Student: The target is a bacterial CENP-V/GFA domain-containing protein: MRPRYSGSCLCGSIRFDVTGPFDGFYLCYCKHCQKDSGSAHAASLFIPPSNIFWHCGQELLTTYRLPGSLHQKSFCQQCGSPVPSLDNQHSFLMVPAGCLDTPILQTPDAKIFVSRQVQWSKGIHHLVEFDELPKGKT
The starting nanobody, numbered sequentially, is: EVQLVESGGGLVQPGGSLRLSCTASGMSSSLNLMGWYRQAPGNQRELAATIFGERVTNYADSVKGRFTISRDKNTVYLQMNSLKPEDTAVYYCHLADVLSDGTTAEYWGQGTQVTVSS

Tutor: All structures and binding changes here are computed predictions, not observations.

Student: Binder F52 packs on target F46 and F92, R55 pairs with target D109 and contacts D23, and S100's backbone hydrogen-bonds to target R116. How does binding shift with F to K at position 52, R to K at 55 and S to M at 100?

Tutor: It is predicted to shift downward, and no reliable pose emerges. Burying lysine against aromatic rings may be costly, though the mutations aren't separated.

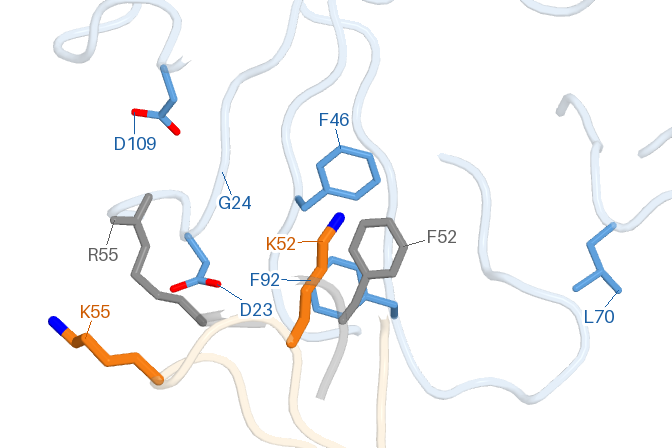
Binder positions 52 and 55 as K near target D23, F46, F92 and D109, with old side chains gray, new ones orange and target residues blue. Each close-up shows one of several predicted models, with close polar atoms joined by dashes; the discussion ignores those that don't recur across predictions.

Student: Binder L33 and T50 rest on target S91, T50 with a hydrogen bond, and E106 grazes target Q89. Would L to K at position 33, T to Y at 50 and E to P at 106 make a stronger or weaker candidate?

Tutor: Weaker, the prediction suggests, with placement uncertain. Tyrosine might crowd S91.

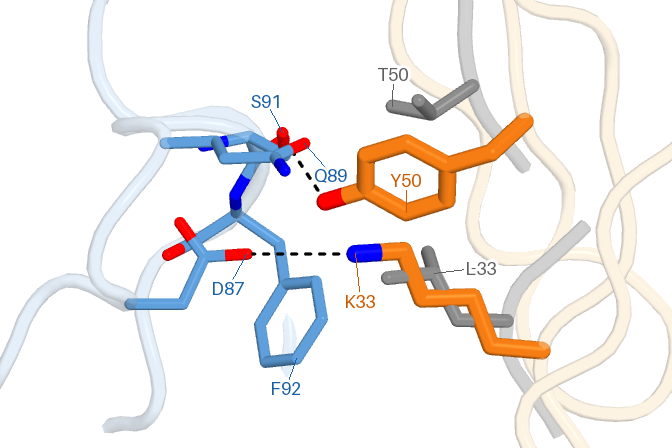
Binder K33 and Y50 near target Q89, S91 and F92.

Student: Binder L31 lies against target Y26 and I112, and T57 brushes target P48. Is binding better with L to I at position 31, T to Q at 50, beside target S91, and T to A at 57?

Tutor: No, it is predicted to be worse. Without a dependable pose, the cause is unclear.

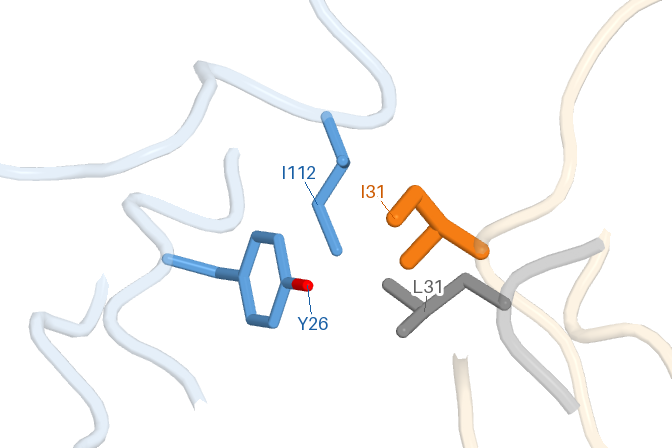
L to I at binder position 31, near target Y26 and I112.

Student: Binder V56, in CDR2, nestles among target D23, F46, I47, P48 and F92. Does V to I at position 56 shift binding?

Tutor: It shifts upward in the prediction, making this the baseline. Isoleucine keeps those neighbors, and its extra carbon probably fills the largely hydrophobic pocket better. Binder L47 and N58 now contact target Q89, while Y37 loses its hydrogen bond there.

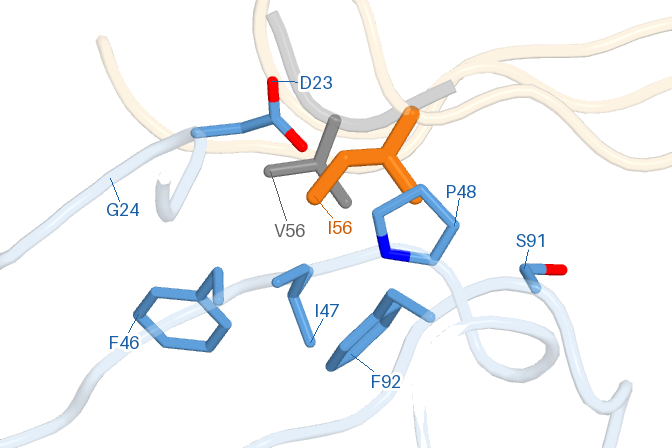
V to I at binder position 56, among target F46, I47, P48 and F92.

Student: Binder L31 touches target Y26, F52 meets F46 and F92, and N58 hydrogen-bonds to the target's Q89 backbone. Stronger or weaker with L to I at position 31, F to L at 52 and N to F at 58?

Tutor: Much weaker, as modelled, with no trustworthy pose. Losing both an aromatic ring at 52 and a polar side chain at 58 could explain it.

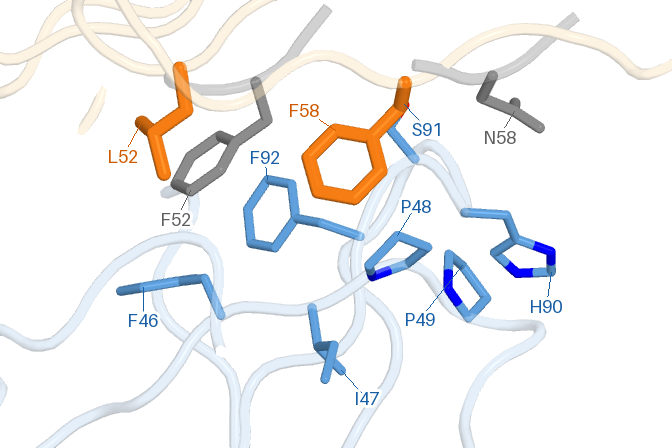
Binder L52 and F58 near target F46, S91 and F92.

Student: Does F to D at position 52 alone, against those two target phenylalanines, improve binding?

Tutor: No, predicted binding is far worse, and the pose is unresolved. Aspartate presumably gives up ring packing and puts charge on a greasy surface.

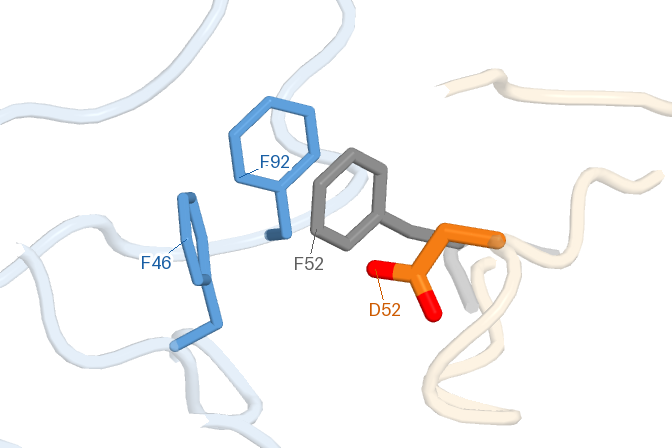
F to D at binder position 52, overlaid on the earlier pose near target F46 and F92.

Student: Binder I56 occupies its pocket, N58 contacts target Q89 and S91, and S100 bonds to target R116. How does binding shift with I to L at position 56, N to R at 58 and S to R at 100?

Tutor: Sharply downward, by prediction, with no convincing pose. An arginine at 100 might repel R116, but any of these could be responsible.

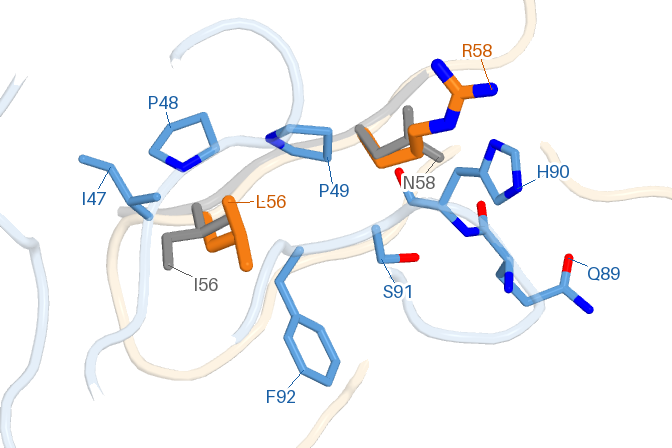
Binder L56 and R58, overlaid on the earlier pose near target P48, Q89, S91 and F92.

Student: Binder S30 has no stable contact, D101 grazes target H32 and R116, and T103 grazes H32 and G68. Stronger or weaker with S to F at position 30, D to S at 101 and T to D at 103?

Tutor: Much stronger, the prediction indicates, so this becomes the baseline. F30 only brushes target Y26, S101 packs on target C30, and D103 has no lasting partner. Binder L33 and V98 gain target F92, and L99 gains F46, while S100 and T104 lose hydrogen bonds. CDR3 may settle better onto the aromatic patch, but no single mutation can be credited.

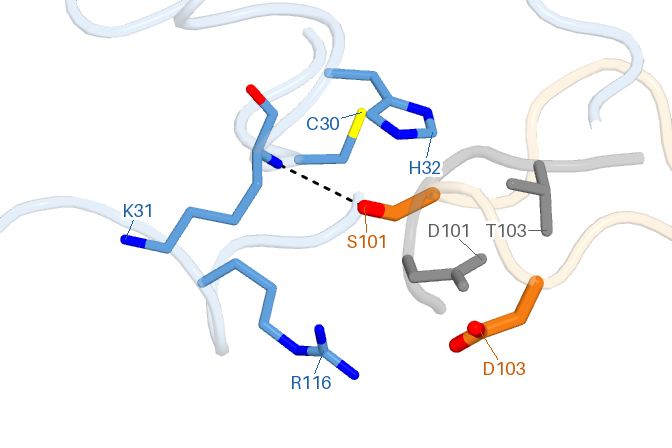
Binder S101 and D103 near target C30, H32 and R116, with the earlier binder overlaid on the new pose.

Student: With binder S101 on target C30, is binding better with S to Y at position 101?

Tutor: No, it is predicted to be about the same, so serine stays. Tyrosine also reaches target K31 and H32, but extra contact on this polar surface apparently buys little.

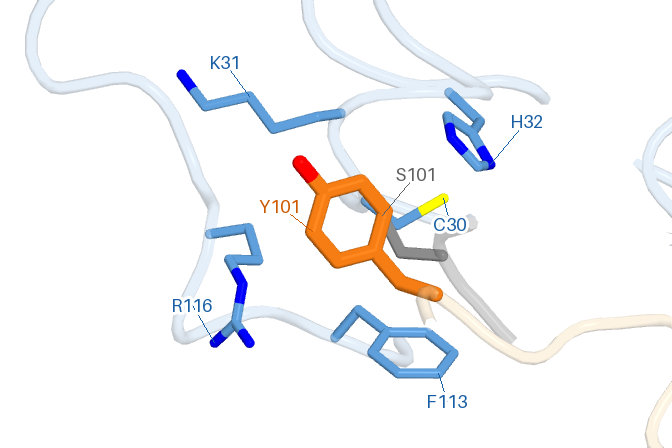
S to Y at binder position 101, near target C30, K31 and H32.

Student: Binder T50 hydrogen-bonds to target S91. Does T to N at position 50 shift binding?

Tutor: No real shift is predicted, and threonine stays. Asparagine keeps the bond, suggesting either small polar residue serves.

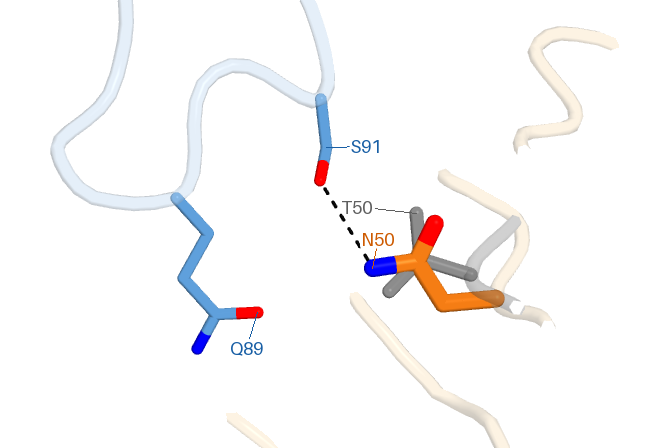
T to N at binder position 50, near target Q89 and S91.

Student: Binder R55 now forms a salt bridge with target D23, I56 sits in its pocket, and G102's backbone bonds to target H32. Stronger or weaker with R to E at position 55, I to L at 56 and G to Y at 102?

Tutor: Far weaker, as computed. E55 puts negative charge beside D23, and Y102 loses the bond, merely skimming target R116. L56 keeps its neighbors. Repulsion is a plausible contributor.

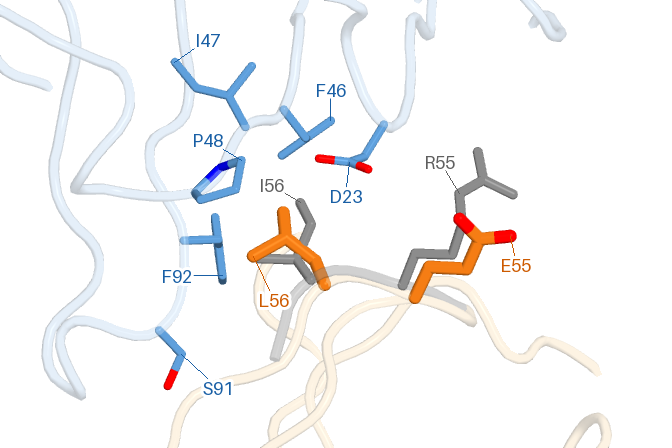
Binder E55 and L56 near target D23, F46 and F92.

Student: Binder F30 brushes target Y26, while F52 and I56 share target F46 and F92. Is binding better with F to Y at position 30, F to Y at 52 and I to L at 56?

Tutor: No, far worse in the prediction, with no settled pose. A hydroxyl at 52 may suit the hydrophobic patch poorly, though it isn't tested alone.

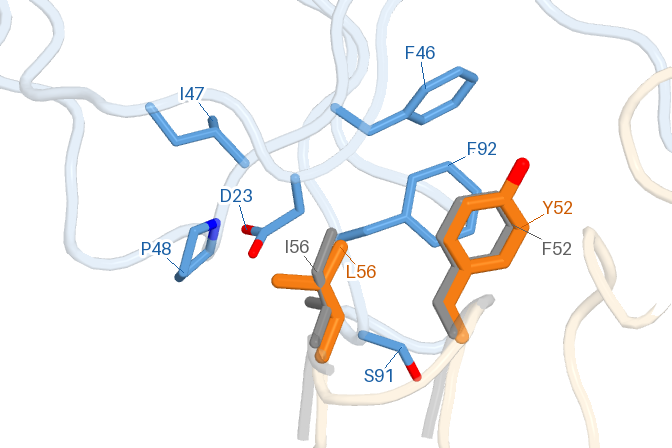
Binder Y52 and L56 near target F46, P48 and F92.

Student: How does binding shift with only I to L at position 56, in that same pocket?

Tutor: Downward, the model predicts. Leucine touches the same target residues, while binder L33 trades target S91 and F92 for Q89. Branching nearer the backbone, as in valine and isoleucine, may fit better.

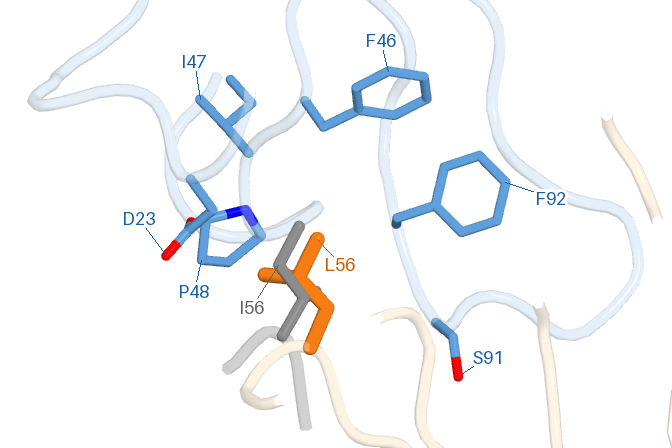
I to L at binder position 56, among target F46, I47, P48 and F92.

Student: Binder S101 rests on target C30, T104 has no steady partner, and A105 grazes target L70. Stronger or weaker with S to D at position 101, T to Q at 104 and A to P at 105?

Tutor: Stronger, by prediction, and this is the new baseline. Unlike the starting aspartate, D101 forms a salt bridge with target R116, bonds to K31's backbone and packs on C30 and H32. P105 packs on L70 and may stiffen the loop, while Q104 stays free. Their shares aren't separated.

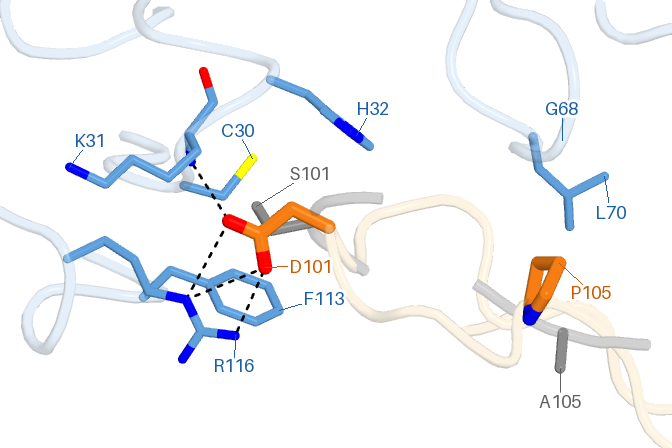
Binder D101 and P105 near target K31, H32, L70 and R116.

Student: Binder I56 still packs around target F46 and F92. Is binding better with I to P at position 56?

Tutor: No, it is predicted to be far worse. Proline makes no lasting target contact, probably vacating the pocket and distorting CDR2.

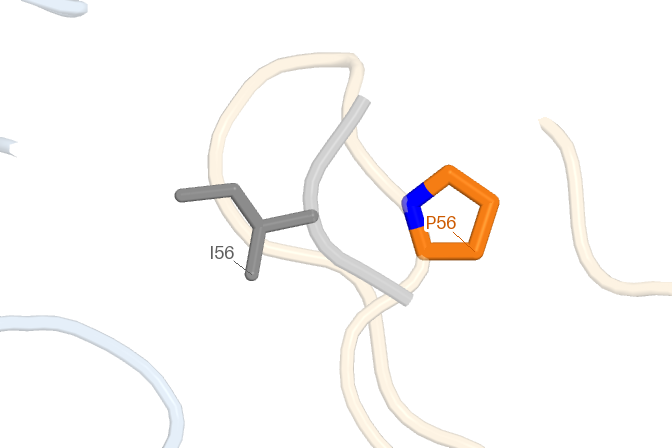
I to P at binder position 56, with the earlier binder overlaid on the new pose.

Student: Binder A96 grazes target L70, L99 packs on target F46, and D101 pairs with target R116. How does binding shift with A to F at position 96, L to D at 99 and D to Q at 101?

Tutor: Steeply downward, as modelled. F96 packs on L70, but D99 leaves F46 for target F113, and Q101 only skims R116. Losing hydrophobic packing and the salt bridge likely outweighs the added contact.

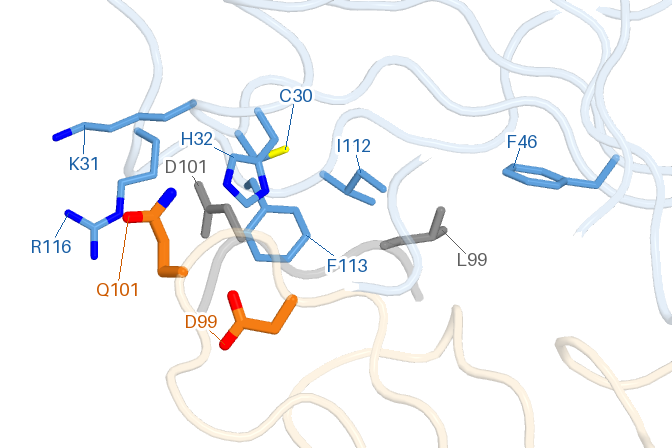
Binder D99 and Q101 near target F46, F113 and R116.

Student: And D to V at position 101 alone, where aspartate engages target C30, K31, H32 and R116: stronger or weaker?

Tutor: Weaker, the prediction says. Valine keeps C30 and H32 but loses the hydrogen bond and salt bridge, suggesting these polar links matter.

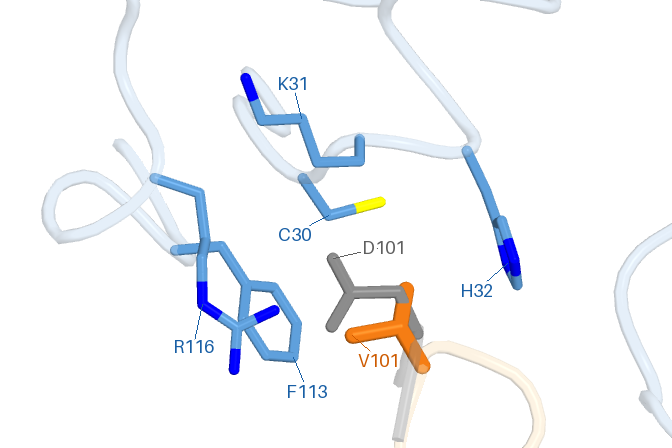
D to V at binder position 101, near target C30, K31, H32 and R116.

Student: Which design is best overall?

Tutor: The baseline with F30, I56, D103, Q104 and P105, and position 101 back to D. It is predicted to bind far better than the start, with a confident interface: EVQLVESGGGLVQPGGSLRLSCTASGMSSFLNLMGWYRQAPGNQRELAATIFGERITNYADSVKGRFTISRDKNTVYLQMNSLKPEDTAVYYCHLADVLSDGDQPEYWGQGTQVTVSS

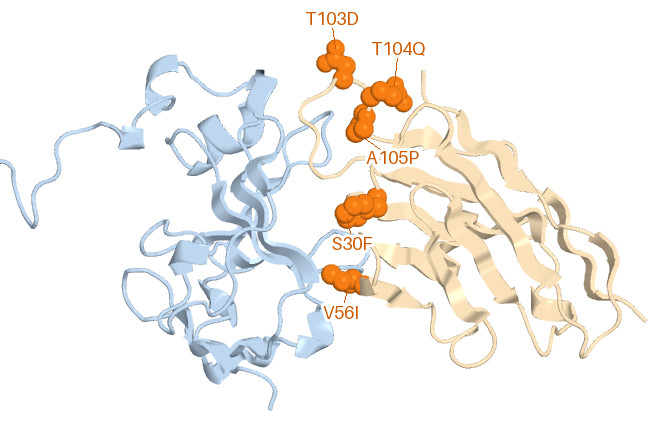
The final complex, target pale blue and binder pale orange, with side chains differing from the start as orange spheres.

Student: What does this target want from a binder?

Tutor: The predictions favor hydrophobic cover for target F46 and F92, from binder F52 and I56, supported by L33, V98 and L99. Around that core, they favor a small polar residue at binder 50 for target S91, arginine at 55 for D23, and aspartate at 101 for R116 in the final loop, where P105 meets target L70. They argue against aspartate at 52 and leucine or proline at 56. Less certainly, since these came with other mutations, they discourage long or bulky residues at 50 and 58 and negative charge at 55 or 99.